The surface this nanobody covers on its target, a CENP-V/GFA domain-containing protein, is made of several largely hydrophobic strand segments, a little helix and the loops around them, including the amino terminus. All structures and binding changes here come from a computational model, and none has been measured.

Target: MPVKWVAHCHCTRCRRAHGAAFVTWVGMEEARVGIEDPEGALRWHVAVGGGQRGFCSHCGSPMLFKGERWPGELHIARALFTDALEQLPQAHAYYDTHVDWFEVGDALPKKPAPEA

Starting nanobody: QVQLQESGGGLVQAGGSLRLSCTTSGFTSDIYRISWFRQAPGEEREFVGAIEASDGSTDYADSVKGRFTISRDNAKNTFYLQMNSLKTEDTAVYYCAANEYLYPHRGIRIFTVYWGQGTQVTVSS

Structure prediction before any mutation:
């Protein structure tokens, strides 16, 4: 599977979009990913401040993300995968905005938001 | 490691037959479609045909309908392209491609595509 990276995102926008303490994303080259959607169920929302979020209009599940900071990438929510991935999460990204009521128990690097 | 390997290409006279094989390995999820494409020099890749894993249904480009047949073995790891009544315009490098399903359900298929390295088919007049 052509996975570029896997990371836990603690940014406030991902927390809001998923109603979660953090979101685990699988980063892929968009050119390596296809989408077949004959019923038109996949919808896109453009967030304030940028970023595009794909969700299923049948069930409401947030599924996909892409943004200008990651040109040519498509980010896929890891929790929706039903099968194992060899690539495990590598880092906690945007950790400067992590919630204060949940503590991560791993030893992965904790990275702040990247400089603009 | 995910691999697709084509074999069975070669030189054949017009009107003849060849059978190409595509052997798949290293996939962690089910492949839901195997497709064959071909590419002649200086041209874009052209769809030849595909087989759906779920029901075995096939689809073919108009240029090969009735001459080419896609099938699979019982082990589900080898797929075949039977090419009959070959014409000189069928000369190309033939590629197999596999769609691996990433997301289950709801009429949305999010998938990744893997390509083989290709096998040359040359049809002489």
């Amino acid at each position: 599977m052509p996975v570029k990276w896997v990371a836990h995102c603690h940014c406030t926008r991902c927390r809001r979009a998923h109603g979660a303490a953090f979101v685990t994303w699988v980063g892929m080259e968009e050119a390596r990913v296809g989408i077949e959607d004959p019923e038109g169920a996949l919808r896109w929302h453009v967030a304030v401040g940028g970023g595009q979020r794909g969700f299923c209009s049948h069930c409401g599940s947030p599924m996909l993300f892409k943004g200008e900071r990651w040109p040519g990438e498509l980010h896929i929510a890891r929790a929706l995968f039903t099968d194992a991935l060899e690539q495990l999460p590598q880092a906690h990204a945007y950790y400067d905005t992590h919630v204060d009521w949940f503590e991560v128990g791993d030893a992965l690097p904790k990275k702040p938001a990247p400089e603009a | 490691q995910v691999q697709l390997q084509e074999s069975g290409g070669g030189l054949v006279q017009a009107g003849g037959s060849l059978r190409l094989s595509c052997t798949t390995s290293g996939f962690t999820s089910d492949i839901y479609r195997i497709s064959w494409f071909r590419q002649a020099p200086g041209e874009e890749r052209e769809f030849v045909g595909a087989i759906e894993a779920s029901d075995g249904s096939t689809d073919y480009a108009d240029s090969v309908k009735g001459r080419f047949t896609i099938s699979r073995d019982n082990a589900k790891n080898t797929f075949y392209l039977q090419m009959n009544s070959l014409k000189t315009e069928d000369t190309a490098v033939y590629y197999c491609a596999a769609n691996e399903y990433l997301y289950p359900h709801r009429g949305i298929r999010i998938f990744t595509v893997y390509w083989g390295q290709g096998t040359q088919v040359t049809v002489s007049s």

Numbering is sequential along each chain and follows no antibody scheme. At the start, the binder's CDR3 loop lays Leu102, Tyr103 and Ile108 against nonpolar target residues, while the backbones of Arg109 and Phe111 hydrogen-bond to the target strand at Glu36 and Gly34. Target Glu36 also forms salt bridges with binder Arg33 and Arg109 and a hydrogen bond with binder Tyr32. Every mutation is in the binder, and each trial is built on and compared with the running best, initially this design.

Trial 1. What do Ile108Leu and Arg109Lys do?

Prediction: Binding is about the same, so the running best stays. Leu108 keeps target Leu42, Cys56 and Met63 and trades Ala41 for Asp37. Lys109 holds the backbone bond to target Glu36 but not the salt bridge, and binder Tyr32 loses its hydrogen bond there. The salt bridge from 109 may therefore be dispensable.

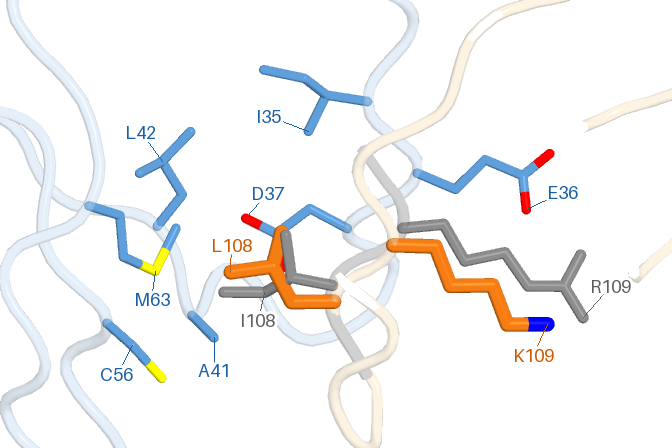
Ile108Leu and Arg109Lys near target Glu36, Leu42 and Met63, with old side chains gray, new ones orange and target residues blue. Only one of the repeated predictions is pictured each time, with dashes for its possible hydrogen bonds; a bond that most other predictions lack is treated as absent in the text.

Trial 2. How does Tyr103Val with Pro104Lys compare?

Prediction: This variant binds far better and becomes the running best. Val103 keeps target Leu80 and Phe81 while giving up Met63 and Ile76. Where proline only grazes target Thr82, Lys104 rests against it and makes a backbone hydrogen bond, and binder Leu102 gains a backbone bond to Thr82 too. A smaller side chain and the removal of proline's ring may together let the loop settle closer.

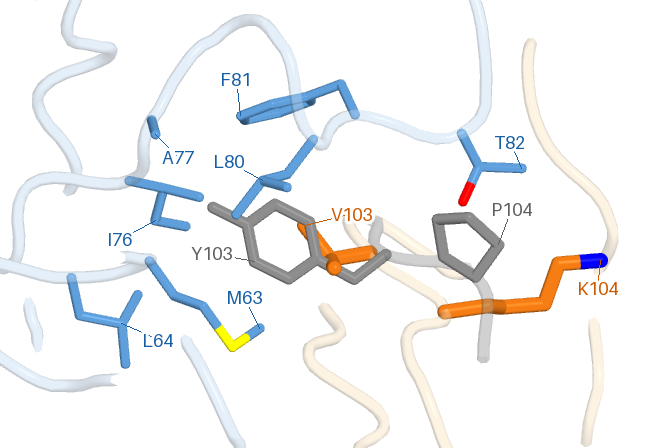
Tyr103Val and Pro104Lys beside target Leu80, Phe81 and Thr82.

Trial 3. What follows from Lys104Asn and Tyr114Phe?

Prediction: Binding hardly changes, and neither mutation is kept. Asn104 only brushes target Thr82. Phe114, lacking a hydroxyl, loses the hydrogen bond to the target's Met1 backbone and leans on Pro2. At target Glu36, binder Tyr101 takes over from Tyr32 and Arg33, so gains may be offsetting losses.

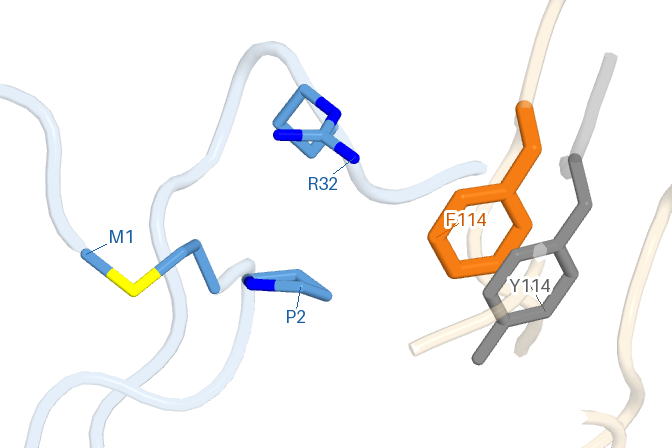
Tyr114Phe near target Met1, Pro2 and Arg32.

Trial 4. What happens with Lys104Tyr, His105Asp and Phe111Tyr?

Prediction: The design binds worse and is set aside. Tyr104 loses the hold on target Thr82. His105 lies against target Cys56, Cys59 and Met63, whereas Asp105 reaches only Met63, and a short, charged side chain plausibly suits this sulfur-rich patch poorly. Tyr111 keeps the contacts of phenylalanine.

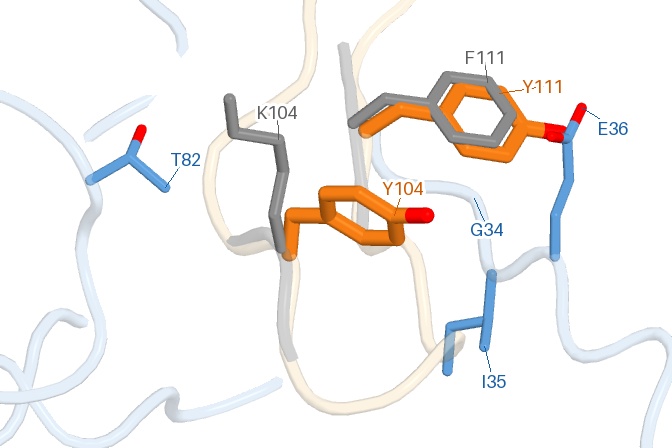
Phe111Tyr and Lys104Tyr with target Gly34, Ile35, Glu36 and Thr82.

Trial 5. How does the binder respond to Lys104His and Ile110Trp?

Prediction: It binds far worse, and the running best stands. Ile110 touches target Leu64, and tryptophan adds Val33, Ile35 and Met63. However, His104 all but leaves target Thr82, and binder Tyr32 leaves target Glu36. The bulky ring may displace the loop, so more contact need not mean a better fit.

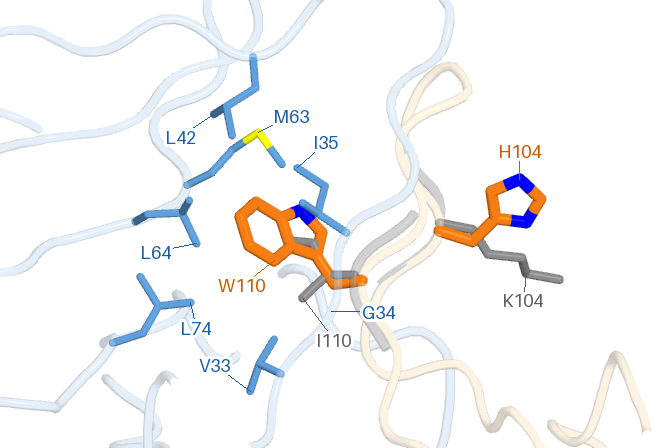
Ile110Trp and Lys104His, shown with target Val33, Ile35, Met63 and Leu64.

Trial 6. What is the effect of Thr112Leu and Val113Ile?

Prediction: Binding stays roughly level, so the pair is not adopted. Leu112 extends beyond target Pro2 to Met28 and Arg32, and Ile113 turns a faint contact with Arg32 into backbone hydrogen bonding. Meanwhile binder Leu102 loses target Met28 and Val33, which suggests that contact is mostly redistributed.

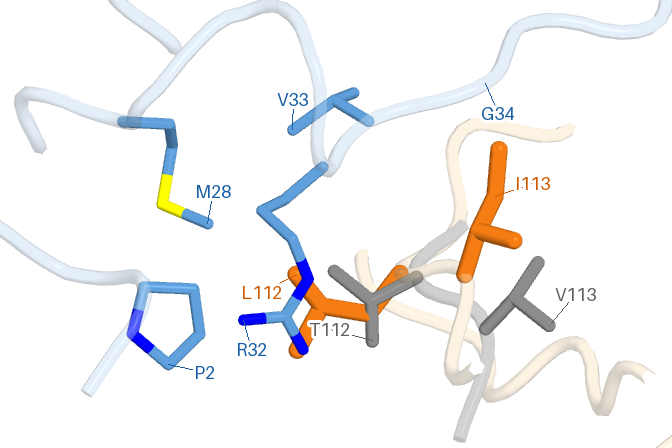
Thr112Leu and Val113Ile beside target Pro2, Met28 and Arg32.

Trial 7. What comes of Gly107Met, Ile108Lys and Arg109Trp?

Prediction: Far worse binding results, and none is kept. Met107 reaches target Glu39, where glycine only skims Glu36 to Pro38. Lys108 retains isoleucine's neighbors and adds target Asp37, but putting a charge among Ala41, Leu42 and Met63 is probably costly. Trp109 keeps the backbone bond and lies on target Glu36 and Pro38, yet Glu36 loses its salt bridges and its contact with binder Tyr32.

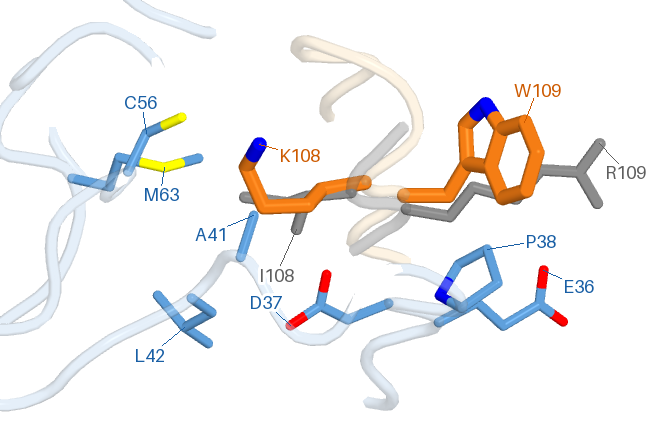
Ile108Lys and Arg109Trp among target Glu36, Pro38, Leu42 and Met63.

Trial 8. Where do Arg106Thr and Phe111His leave the design?

Prediction: It binds worse, leaving the running best in place. The shorter Thr106 keeps target His58 but loses Cys56. His111 adds a hydrogen bond to the target's Gly34 backbone but gives up Ile35. The new polar bond apparently does not repay the packing lost at these positions.

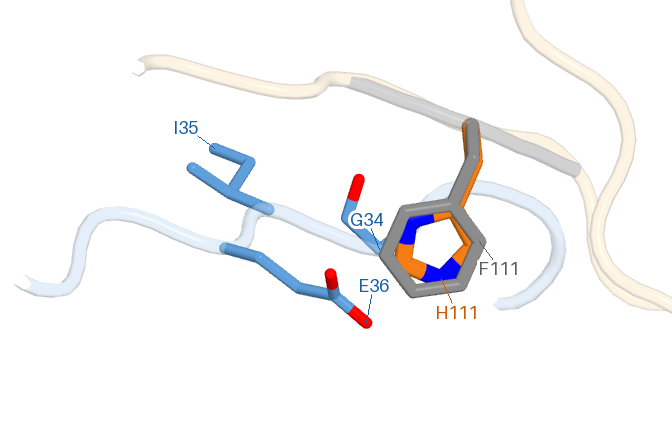
Phe111His against target Gly34, Ile35 and Glu36.

Trial 9. How do Asn99Ala, Phe111Tyr and Thr112Ile fare?

Prediction: Together they make binding worse and are dropped. Ala99 loses a marginal contact with target Glu36, Tyr111 contacts the strand as phenylalanine does, and Ile112 adds target Met28 to Pro2. Binder Tyr32 parts from target Glu36, but contacts form elsewhere, so the changes offer no clear explanation.

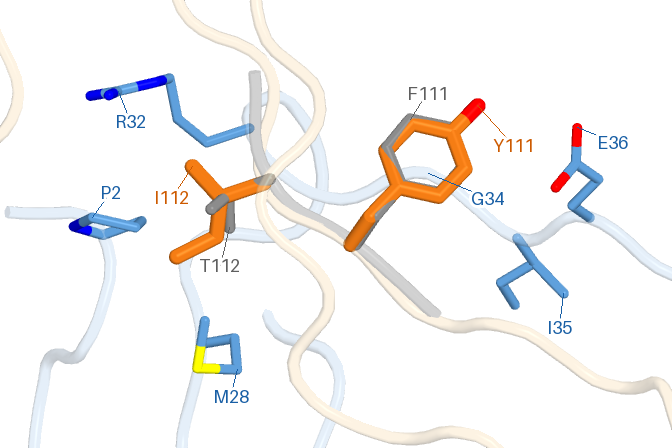
Phe111Tyr and Thr112Ile near target Pro2, Met28, Gly34 and Ile35.

Trial 10. What about Arg109Thr with Tyr114Ala?

Prediction: The variant binds better and is the new running best. Thr109 gives up the salt bridge to target Glu36 but keeps the backbone bond, and Ala114 loses the bond to target Met1. Elsewhere, binder Tyr101 gains target Thr82 and binder Ile110 gains target Ile76. Threonine favors an extended backbone, which may help it pair with the strand, though its effect is not isolated.

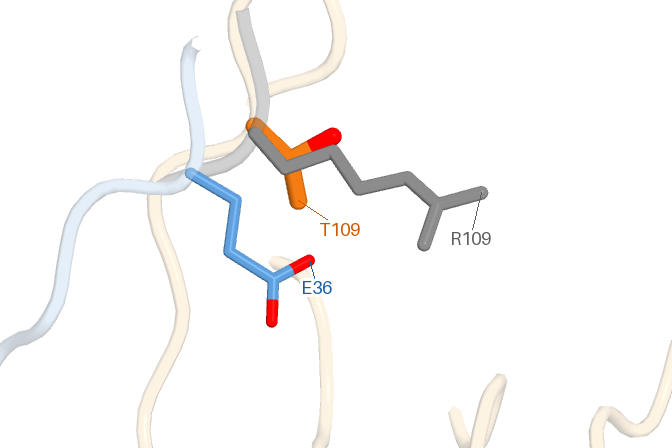
Arg109Thr beside target Glu36.

Trial 11. What do Thr109Arg and Phe111Tyr change?

Prediction: Binding is far worse, so Thr109 and Phe111 stay. Arginine returns with the backbone bond but no salt bridge, and binder Tyr101 replaces Tyr32 at target Glu36. Tyr111 again keeps the old contacts. An unpaired charge or a poorly accommodated hydroxyl may contribute, but the contacts do not explain so large a drop.

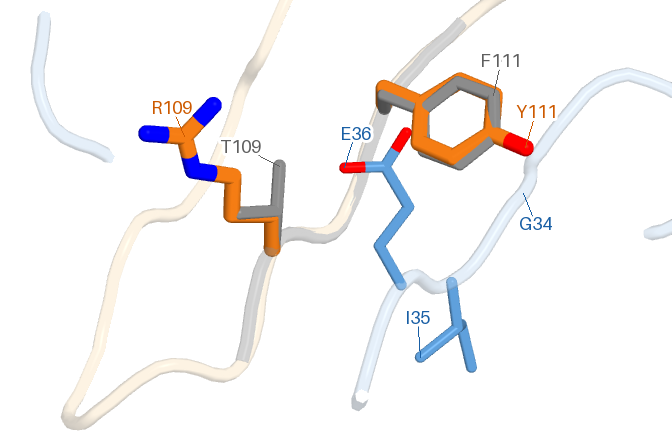
Phe111Tyr and Thr109Arg along target Gly34, Ile35 and Glu36.

Trial 12. How does a variant with Tyr32Asp, Val103Tyr and Thr112Ser compare?

Prediction: It binds far worse and is discarded. Asp32 loses tyrosine's contacts with target Glu36, perhaps through charge repulsion, and the salt bridge from binder Arg33 goes too. Tyr103 trades target Phe81 for Met63, and binder Leu102 loses its backbone bond to target Thr82, consistent with a large ring holding the loop away. Ser112 still meets target Pro2.

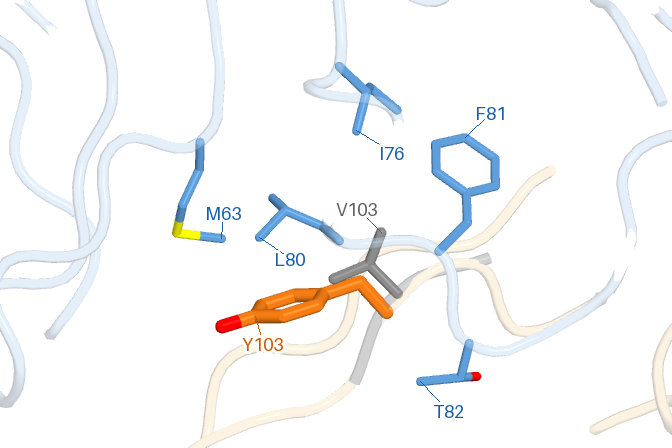
Val103Tyr among target Met63, Leu80, Phe81 and Thr82.

Trial 13. What is the result of His105Tyr, Gly107Lys and Ile110Thr?

Prediction: Binding is far worse, and the running best holds. Beforehand, His105 sits on target Cys56, Cys59 and Met63, Gly107 skims Glu36 to Pro38, and Ile110 meets Leu64 and Ile76. The variant cannot be placed reliably on the target, so its contacts are unknown. Crowding at 105, lost flexibility at 107 or lost nonpolar surface at 110 could each contribute.

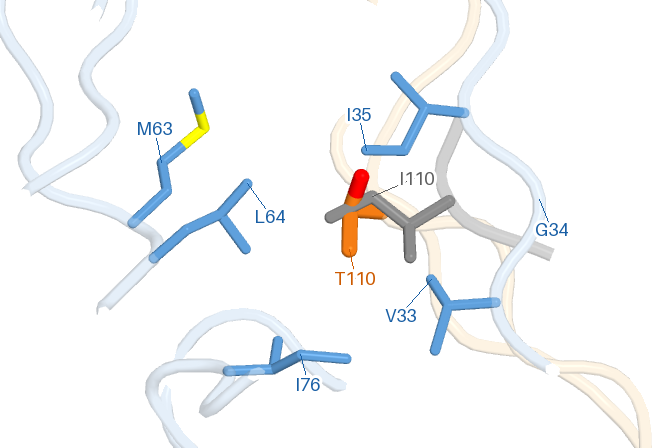
Ile110Thr, shown with target Ile35, Leu64 and Ile76.

Trial 14. What happens with Ile31Asn, Val113Pro and Ala114Tyr?

Prediction: The design binds better, and all three mutations enter the running best. Ile31 has no stable contact, but Asn31 hydrogen-bonds to target Thr82 and Asp83, a polar spot that suits an amide. Binder Ser29 also bonds to Asp83, and binder Asp30 no longer sits close to that like charge. Tyr114 restores the bond to target Met1, while Pro113, like valine, makes only glancing contact. These gains appear to outweigh the departure of binder Tyr32 from target Glu36.

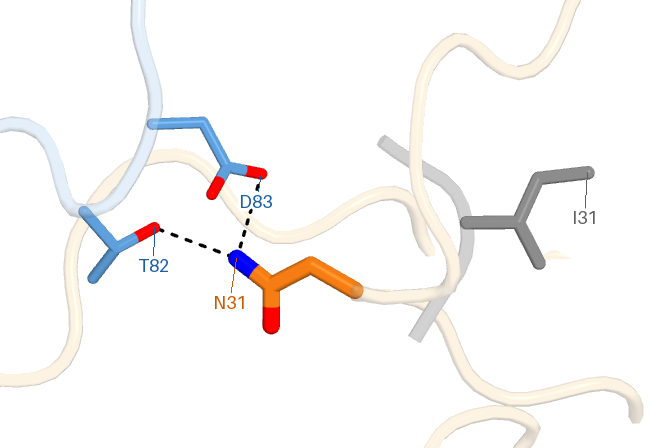
Ile31Asn near target Thr82 and Asp83, with the old binder laid onto the new pose.

Trial 15. How do Ile110Thr and Tyr114Ile affect binding?

Prediction: They make it worse, and neither is retained. Thr110 only grazes the nonpolar patch where isoleucine rests on target Leu64, and Ile114 loses the hydrogen bond to target Met1. Since trials 3 and 10 lose that bond without a net penalty, the smaller, more polar residue at 110 is the likelier cause.

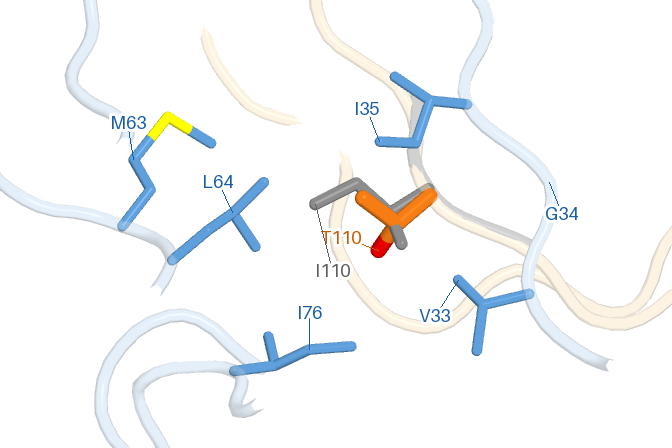
Ile110Thr facing target Val33, Ile35, Leu64 and Ile76.

Trial 16. What follows from Asn31Lys and His105Ser?

Prediction: This variant binds worse, so the running best is unchanged. Lys31 still touches target Asp83 but loses the hydrogen bonds to it and Thr82, and forms no salt bridge despite its opposite charge. Ser105 leaves target Cys56 and Cys59 and scarcely reaches Met63. Either loss could explain the decline.

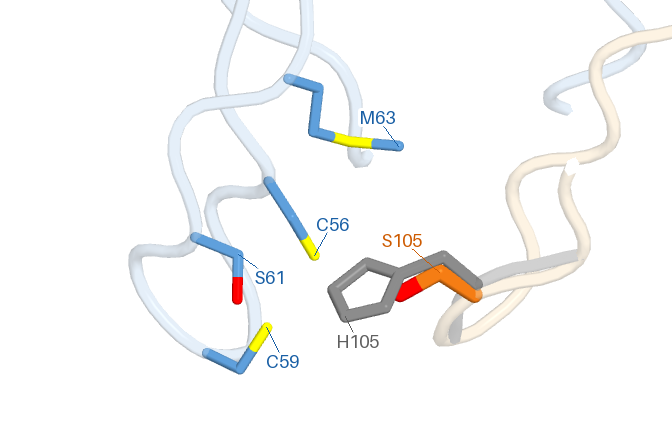
His105Ser near target Cys56, Cys59, Ser61 and Met63.

Trial 17. What do Asn99Leu, Val103Pro and Arg106Ser do?

Prediction: The design binds far worse and is not kept. Leu99 stays as marginal at target Glu36 as asparagine. Pro103 adds target Ile76 to Leu80 and Phe81, but binder Leu102 and Asn31 lose hydrogen bonds to target Thr82, as does binder Ser29 to target Asp83, possibly because proline reshapes the loop. Ser106 is left with only faint contact where arginine lies across target Cys56, His58 and Cys59.

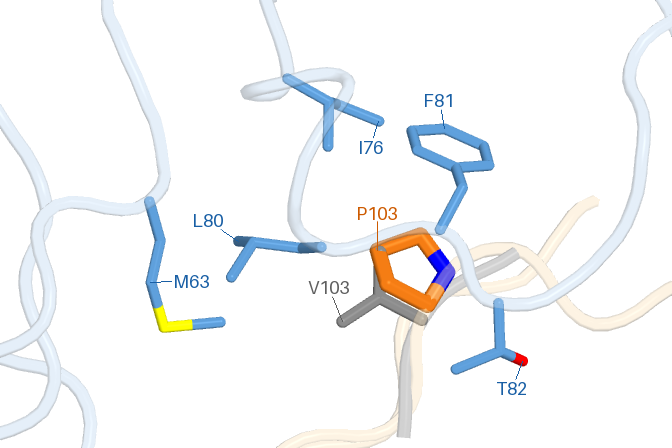
Val103Pro beside target Ile76, Leu80, Phe81 and Thr82.

The overall best is the design from trial 14, which is predicted to bind far better than the start. It carries Ile31Asn, Tyr103Val, Pro104Lys, Arg109Thr and Val113Pro, and its interface is modelled with confidence.

Final nanobody: QVQLQESGGGLVQAGGSLRLSCTTSGFTSDNYRISWFRQAPGEEREFVGAIEASDGSTDYADSVKGRFTISRDNAKNTFYLQMNSLKTEDTAVYYCAANEYLVKHRGITIFTPYWGQGTQVTVSS

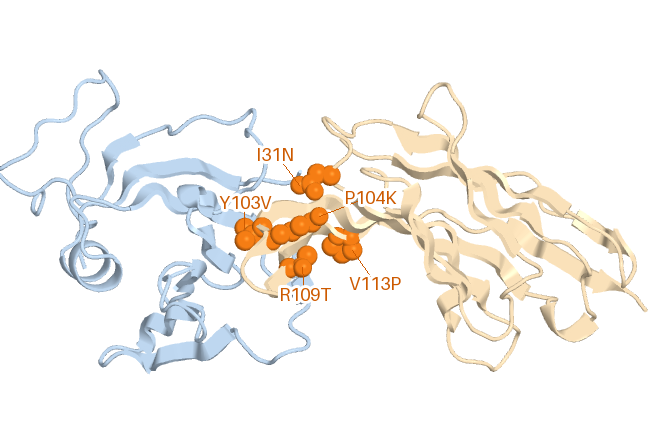
The whole final complex, with the target pale blue, the binder pale orange and the side chains that differ from the start as orange spheres.

Because mutations come in groups, the preference at any one position is an inference. The predictions favor a CDR3 that bonds backbone to backbone with the target, through binder 102 to Thr82, 109 to Glu36 and 111 to Gly34. Threonine serves at 109, with no salt bridge needed. Around these bonds they favor nonpolar binder side chains: Leu102 on target Met1 and Phe81, a compact Val103 on Leu80 and Phe81, isoleucine or leucine at 108 on Leu42 and Met63, Ile110 on Leu64 and Phe111 on Ile35. Binder His105 and Arg106 cover target Cys56 and Cys59, and small polar side chains at binder 29 and 31 engage the target loop at Thr82 and Asp83. Binder positions 112 to 114 look more tolerant, and lysine or asparagine appears acceptable at 104.

The predictions disfavor binders with tyrosine or proline at 103, shorter side chains at 105 or 106, a charge at 108, tryptophan or threonine at 110, a more polar ring at 111, or an acid at 32 near target Glu36.